# Designing an antibody against the sulfurtransferase TusA

The target is TusA, a small sulfurtransferase from Venatoribacter cucullus. Its site is a mostly helical surface with an adjoining loop, where hydrophobic side chains lie among charged and polar ones.

Target sequence: MTDIVNVTLDARGLFCPEPVMMLHNQIRDMQIGEVVEVLATDPSTKRDFLKFCNFLDQELLSSDEQDGVLRFLIRKASEAG

Starting antibody Fv: VH: QVQLVQSGAEVKKPGSSVKVSCKASGGISSIRLLSWVRQAPGQGLEWMGWILRLIGAANYAQKFQGRVIITADESSNTAYMELNSLKSEDTAVYYCAKFKFDEDKITGRSTFIGLDIWGQGTMVTVSS VL: DIVLTQTPLSLPVSLGDQASISCRSSQSLVGSDGNNLLHWYLQKPGQSPKLLIYKASNRDSGVPDRFSGSGSGTDFTLKISRVEAEDLGVYFCSQSLSYRQPTFGAGTKLELK

This is the structural model for those sequences.
Amino acid sequence: MTDIVNVTLDARGLFCPEPVMMLHNQIRDMQIGEVVEVLATDPSTKRDFLKFCNFLDQELLSSDEQDGVLRFLIRKASEAG
Amino acid sequence: QVQLVQSGAEVKKPGSSVKVSCKASGGISSIRLLSWVRQAPGQGLEWMGWILRLIGAANYAQKFQGRVIITADESSNTAYMELNSLKSEDTAVYYCAKFKFDEDKITGRSTFIGLDIWGQGTMVTVSS
Amino acid sequence: DIVLTQTPLSLPVSLGDQASISCRSSQSLVGSDGNNLLHWYLQKPGQSPKLLIYKASNRDSGVPDRFSGSGSGTDFTLKISRVEAEDLGVYFCSQSLSYRQPTFGAGTKLELK
């Protein structure tokens, strides 16, 4: 419950493909071990961010939803992508 | 120098399907969204759909929903467009093309521009 | 879908003429960053379309300065100050504001009288 968030990415109100593209851009600018928090409202982000993390070998630390807002914590674990 | 090279012309009968390939070479990491656009003889351009290559997520024009399938094979740097239940009205040149983007450093968003690199086109003729 | 209406559909010219092509959008094309997400393409006979102008007024790399784009919101214009033979073909406007459903105008054929 005390993961350090290094950056927050606000993708609320945006639709595929924007949230994944934003996440990809942000991950490229991070160092290995850093954590990005992503806020989203597009339901496709649940599947898409899981695919993103699996494909690029990043770590999905948590995924939850409250009041229509999806919140993801993702650790950069690889320079892939 | 990104290049998009498409498969050759095809002649098809009504009711059949066609699958057109689009192979990317050179600077291919710059290709995030790949679009398919068609042009009937003497007519304008008609967007069919795009694919976000990274995760294989495709989005289709409403007109083609249910008839078109766009896929990508990252290992071969090749995308495919399959159009099913062909009709004579589907006779056209089919293009693949990549989106150009501007990135906003403040918001992290990518602004969609236009299609800056196009394949050479694939003529598909549908006749009985 | 955002409808783009081009006028004229055919534009006969002599070489050296000034040419002007209009594109009207069914809704504003101003994005959240203030940019007009309207773009212009030229398709020469037998060729794939090529991007000429992006974000209403920016020339793509290698595009001669005789091409200029202008306009905002719903009304846009492409101008060619002196038409050359290599400029002949069909001009399309396109919008990327609705990037999930991008659309094209019907085209304007620039041809010799």

HC and LC mark the antibody's heavy and light chains, each numbered sequentially. The site includes target Phe15 and Cys16 in the loop, a helical stretch from Pro17 to Asp29, and another from Ser44 to Leu56. All structures and binding effects here come from computation, not experiment.

## 1. HC Thr107 and Ser110

What happens on mutating HC threonine 107 to glutamine and serine 110 to glycine, both in CDR-H3?

The mutant is predicted to weaken binding relative to the starting design. HC Ser110 hydrogen-bonds to target Asn25, and glycine has no hydroxyl to do so. HC Gln107 only grazes the target, as threonine does. The HC Arg32 bond to target Asn25 and the HC Arg109 salt bridge to target Glu18 also vanish, suggesting a disturbed polar network.

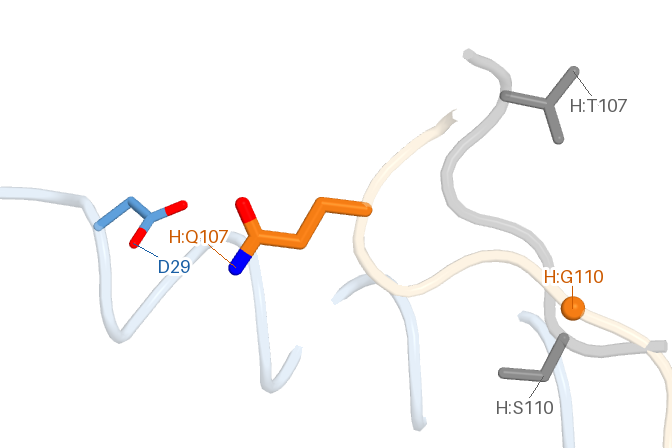
HC threonine 107 to glutamine and serine 110 to glycine near target Asp29, with the old binder laid onto the new pose, old side chains gray, new ones orange and the target blue. Dashes in these pictures mark polar contacts in a single prediction; the discussion ignores those that don't recur across predictions.

## 2. HC Ile55 and Ala57

How does CDR-H2 respond to HC isoleucine 55 to phenylalanine with alanine 57 to leucine?

The pair is predicted to impair binding severely. HC Ile55 nestles against target Val20, Asp48, Lys51 and Phe52. Phenylalanine reaches target Phe55 but leaves Asp48 and Lys51, while HC Leu57 sets a nonpolar group against the charged Asp48. Neighboring HC Leu52 and Leu54 lose some packing. Crowding is plausible, though neither mutation can be blamed alone.

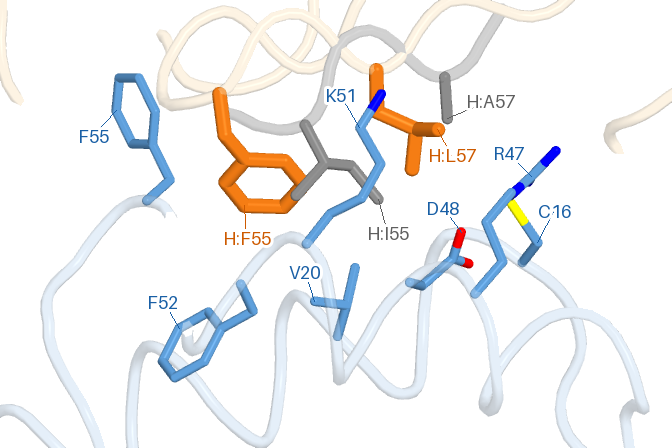
HC isoleucine 55 to phenylalanine and alanine 57 to leucine, with target Val20, Asp48, Lys51, Phe52 and Phe55.

## 3. HC Leu52 and Phe101

What follows from HC leucine 52 to tyrosine in CDR-H2 and phenylalanine 101 to tyrosine in CDR-H3?

Predicted binding stays about the same, so neither is kept. HC Tyr52 retains leucine's contacts with target Pro17 and Val20, adds Met21 and hydrogen-bonds to His24. HC Tyr101 rests on target Met21 as before. HC Phe112 slips off target Pro17, however, which may offset the additions.

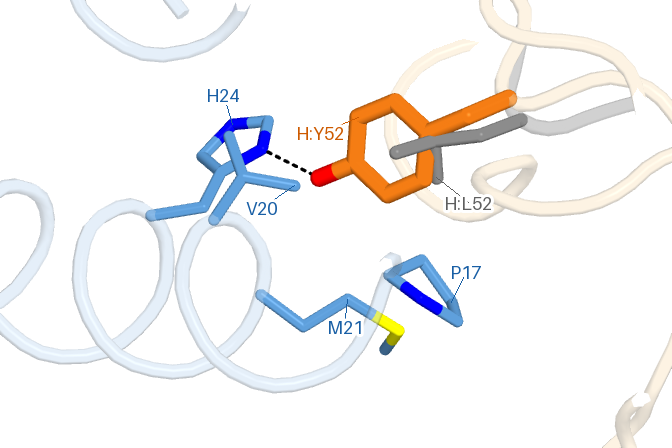
HC leucine 52 to tyrosine, with target Pro17, Val20, Met21 and His24.

## 4. LC Tyr99

What does LC tyrosine 99 to aspartate do in CDR-L3?

It is predicted to weaken binding. Tyrosine lies against target Pro17 and Glu18 and hydrogen-bonds to the glutamate. Aspartate touches target Phe15 instead, and LC Arg100 loses its bond to the target Cys16 backbone. A short, negative side chain is probably a poor substitute for a ring that offers a hydroxyl to an acid.

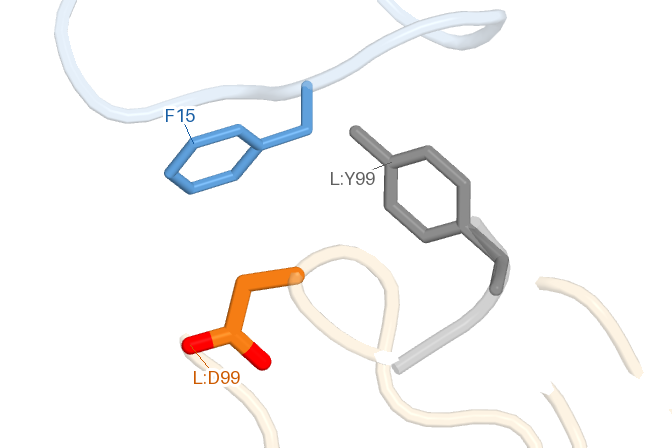
LC tyrosine 99 to aspartate beside target Phe15, with the old binder laid onto the new pose.

## 5. HC Leu54

How does HC leucine 54 to valine fare in CDR-H2?

The mutation is predicted to leave binding essentially unchanged, and leucine stays. Valine gives up target His24, keeps Phe52 and Leu56, and picks up Phe55. This hydrophobic patch seems able to accommodate either aliphatic side chain here.

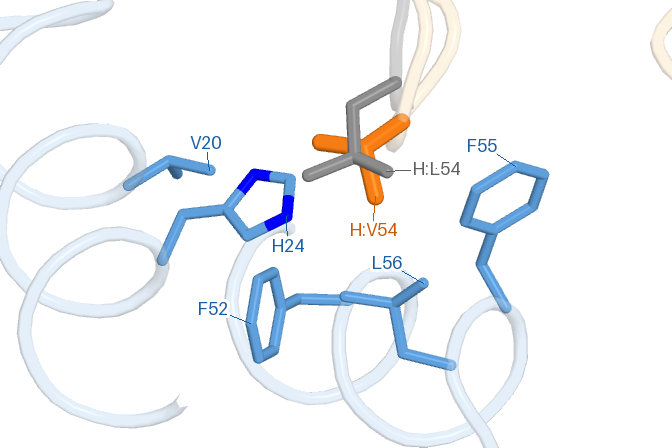
HC leucine 54 to valine, with target Val20, His24, Phe52, Phe55 and Leu56.

## 6. HC Glu103 and Phe112

In CDR-H3, what is the effect of HC glutamate 103 to arginine with phenylalanine 112 to tryptophan?

Together they are predicted to impair binding. HC Arg103 trades glutamate's hydrogen bond to target Asn25 for packing there and a salt bridge to Asp29. HC Phe112 covers target Pro17 and Met21, whereas tryptophan finds no lasting contact. LC Tyr99 and Arg100 also lose their hydrogen bonds. These losses apparently outweigh the new charge pair.

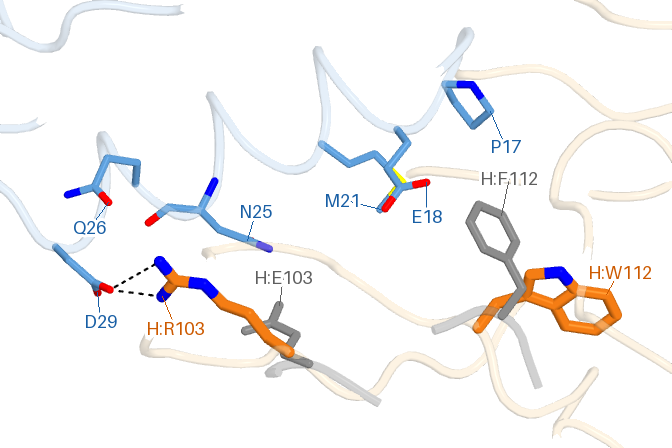
HC glutamate 103 to arginine and phenylalanine 112 to tryptophan, with target Pro17, Met21, Asn25 and Asp29.

## 7. HC Leu52 and Phe112

What comes of HC leucine 52 to serine with phenylalanine 112 to isoleucine?

This mutant is predicted to weaken binding. Both original side chains press on target Pro17, with leucine also reaching Val20 and phenylalanine Met21. Neither replacement holds a steady contact, perhaps because both are too short. HC Leu54 and Ser110 now meet target Met21, but HC Leu54 and Ile55 shed other hydrophobic contacts.

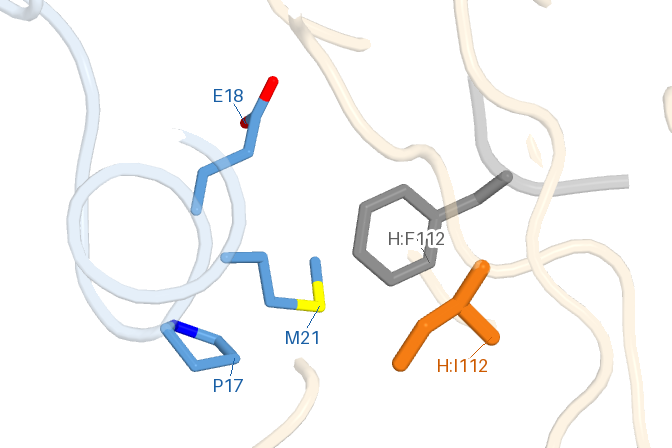
HC phenylalanine 112 to isoleucine, with target Pro17, Glu18 and Met21.

## 8. HC Ile55 and Phe112

What about HC isoleucine 55 to histidine with phenylalanine 112 to leucine?

The combination is predicted to weaken binding greatly. The mutant cannot be placed reliably on the target, so its contacts are unknown. Polar histidine may suit target Val20 and Phe52 poorly, and leucine may cover Pro17 and Met21 less well than a ring.

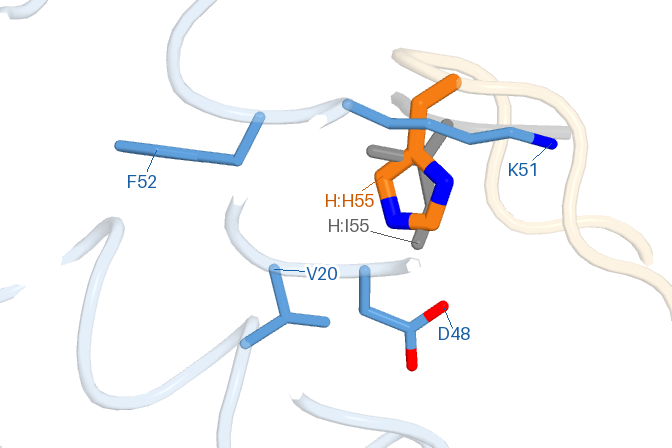
HC isoleucine 55 to histidine, with target Val20, Asp48, Lys51 and Phe52.

## 9. LC Arg100 and Pro102

How does CDR-L3 take LC arginine 100 to serine with proline 102 to isoleucine?

These mutations are predicted to impair binding. LC Arg100 lies on target Phe15 and hydrogen-bonds to the Cys16 backbone, and serine does neither. HC Leu52 also leaves target Pro17. LC position 102 has no stable contact either way, but removing proline could reshape the loop, so the cause may be shared.

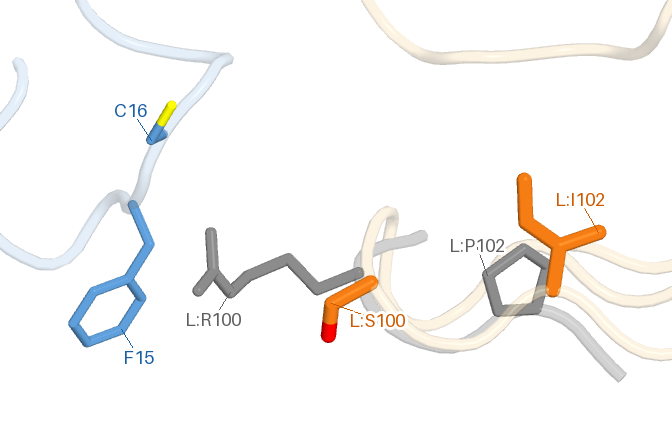
LC arginine 100 to serine and proline 102 to isoleucine, with target Phe15 and Cys16.

## 10. HC Ala57

What does HC alanine 57 to arginine do in CDR-H2?

It is predicted to strengthen binding, and the mutant replaces the starting design as the running best. Alanine only brushes target Cys16. Arginine packs against it and forms a salt bridge with Asp48, which probably outweighs the nearby positive charge of target Arg47. Farther off, HC Lys105 gains a salt bridge to target Asp29.

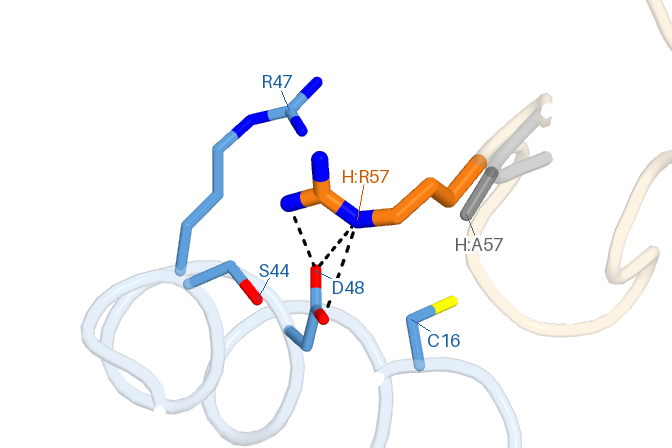
HC alanine 57 to arginine, with target Cys16, Ser44, Arg47 and Asp48.

## 11. HC Leu54

With HC Arg57 carried forward, what follows from HC leucine 54 to lysine?

The mutation is predicted to impair binding sharply, and no trustworthy bound arrangement emerges. Leucine occupies the hydrophobic patch around target Phe52, where burying a charge would be costly. Since valine is tolerated in mutant 5, nonpolar character seems to matter more than exact shape.

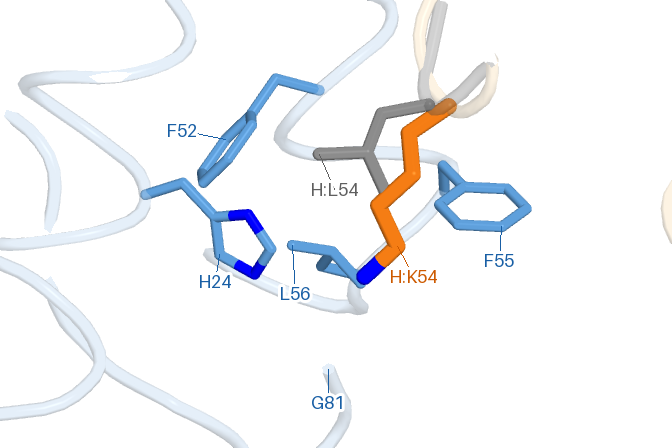
HC leucine 54 to lysine, laid onto the earlier design's pose, with target His24, Phe52, Phe55 and Leu56.

## 12. HC Lys105

How does HC lysine 105 to proline fare in CDR-H3?

Binding is predicted to hold about level, and lysine stays. Proline makes no regular contact, so the salt bridge to target Asp29 disappears. HC Glu103 also ceases to sit near that like-charged aspartate. Either the bridge contributes little, or reduced repulsion compensates for its loss.

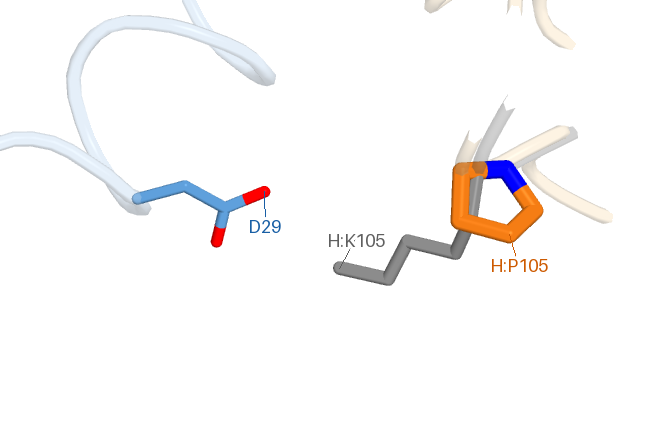
HC lysine 105 to proline, with target Asp29.

## 13. HC Ile31 and Arg53

What results from HC isoleucine 31 to threonine in CDR-H1 and arginine 53 to proline in CDR-H2?

Predicted binding hardly changes, and the pair is not kept. Neither position engages the target steadily, before or after. HC Arg32 loses its packing with target Met21, and HC Leu54 with target His24, at no evident net cost.

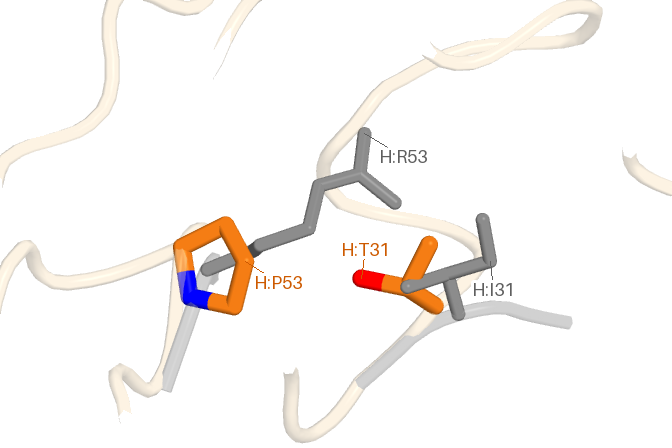
HC isoleucine 31 to threonine and arginine 53 to proline, with no target residue close enough to draw.

## 14. HC Trp50 and Arg109

What happens with HC tryptophan 50 to serine in CDR-H2 and arginine 109 to valine in CDR-H3?

The pair is predicted to weaken binding drastically, leaving no dependable model of the complex. In the running best, HC Trp50 covers target Cys16 and Pro17, while HC Arg109 lies along target Leu14 and Met22 and pairs with Glu18. The smaller replacements probably forfeit these interactions, though their separate costs are unknown.

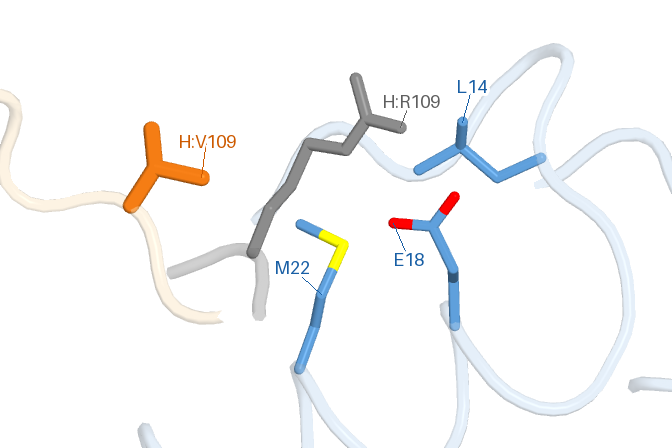
HC arginine 109 to valine, laid onto the earlier design's pose, with target Leu14, Glu18 and Met22.

## 15. HC Ile31 and LC Asn58

What is the effect of HC isoleucine 31 to threonine together with LC asparagine 58 to aspartate, in CDR-L2?

This mutant is predicted to improve binding and becomes the running best. Neither position has a steady target contact in either form. Elsewhere in CDR-H1, HC Ile28 now meets target Phe55, and HC Ser29 touches and hydrogen-bonds to target Arg28. The gain looks indirect, perhaps through loop positioning, and cannot be assigned to either mutation alone.

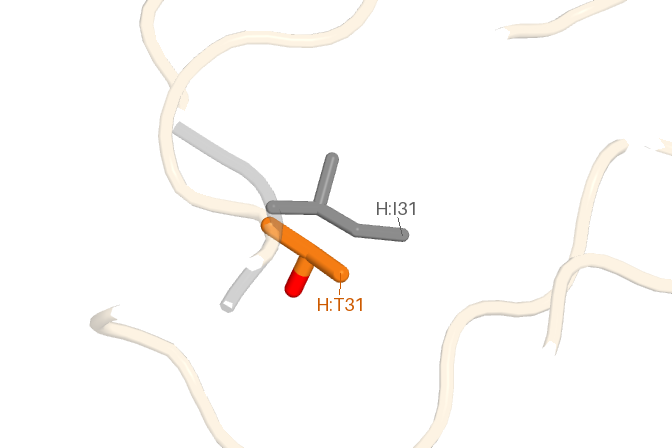
HC isoleucine 31 to threonine, with no target residue near enough to show.

## 16. HC Leu54 and LC Tyr99

With HC Thr31 and LC Asp58 also carried forward, how do HC leucine 54 to valine and LC tyrosine 99 to tryptophan fare?

They are predicted to impair binding. Valine keeps target Phe52 and Phe55 but loses Val20 and His24. Tryptophan keeps target Pro17 but loses Glu18, hydrogen bond included, and HC Phe112 leaves target Pro17 and Met21. Mutant 5 points suspicion toward tryptophan, although valine now sits in a different background.

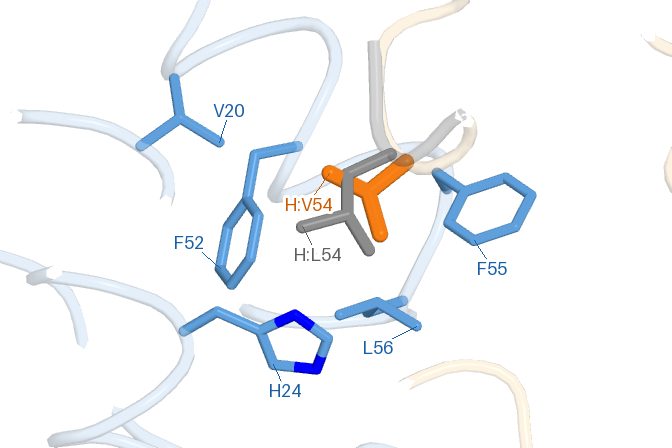
HC leucine 54 to valine, with target Val20, His24, Phe52, Phe55 and Leu56.

## 17. HC Ser30 and LC Tyr99

What comes of HC serine 30 to isoleucine, in CDR-H1, with LC tyrosine 99 to tryptophan?

The mutant is predicted to weaken binding greatly. Tryptophan contacts target Pro17 and Glu18 but again lacks tyrosine's hydrogen bond. HC position 30 makes no lasting contact either way, yet HC Ile28 and Ser29 let go of target Phe55 and Arg28. Both losses may contribute.

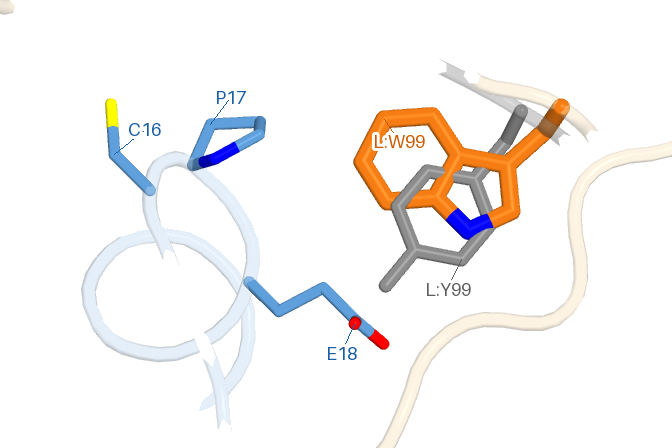
LC tyrosine 99 to tryptophan, with target Cys16, Pro17 and Glu18.

## What TusA wants from a binder

The overall best is mutant 15, carrying HC isoleucine 31 to threonine, HC alanine 57 to arginine and LC asparagine 58 to aspartate. Together these are predicted to strengthen binding greatly over the start, with a confidently modelled interface.

Final design: VH: QVQLVQSGAEVKKPGSSVKVSCKASGGISSTRLLSWVRQAPGQGLEWMGWILRLIGRANYAQKFQGRVIITADESSNTAYMELNSLKSEDTAVYYCAKFKFDEDKITGRSTFIGLDIWGQGTMVTVSS VL: DIVLTQTPLSLPVSLGDQASISCRSSQSLVGSDGNNLLHWYLQKPGQSPKLLIYKASDRDSGVPDRFSGSGSGTDFTLKISRVEAEDLGVYFCSQSLSYRQPTFGAGTKLELK

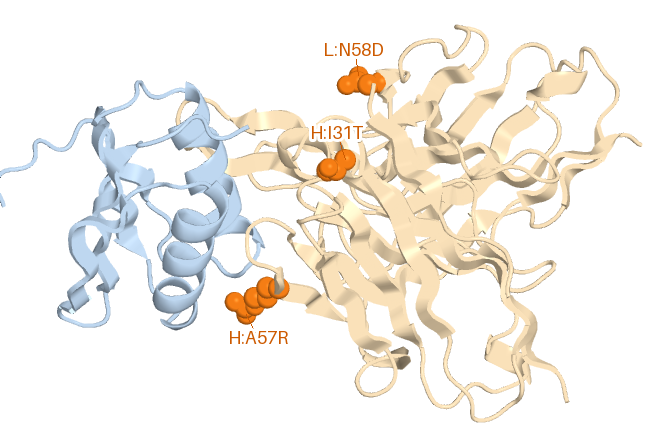
The final complex, with the target pale blue, the binder pale orange and side chains that differ from the start as orange spheres.

The predictions favor a hydrophobic center. Aromatic HC Trp50, Phe101 and Phe112 join HC Leu52 over target Cys16, Pro17, Val20 and Met21, with tyrosines tolerated together at HC 52 and 101. Aliphatic HC Leu54 and Ile55 suit the patch around target Phe52.

Around that center, they favor polar side chains that also pack: HC Arg57 for target Asp48, HC Arg109 and LC Tyr99 for target Glu18, and LC Arg100 for the target Cys16 backbone. HC Ser110 bonds to target Asn25, and HC Ile28 and Ser29 extend the interface to target Phe55 and Arg28.

Single mutations argue most directly for arginine at HC 57, and against lysine at HC 54 or aspartate at LC 99. With less certainty, paired mutations argue against rings at HC 55, tryptophan at LC 99, replacing HC Phe112, and shrinking HC Trp50, Leu52, Arg109, Ser110 or LC Arg100. New contacts at the edge appear most useful when the central packing stays intact.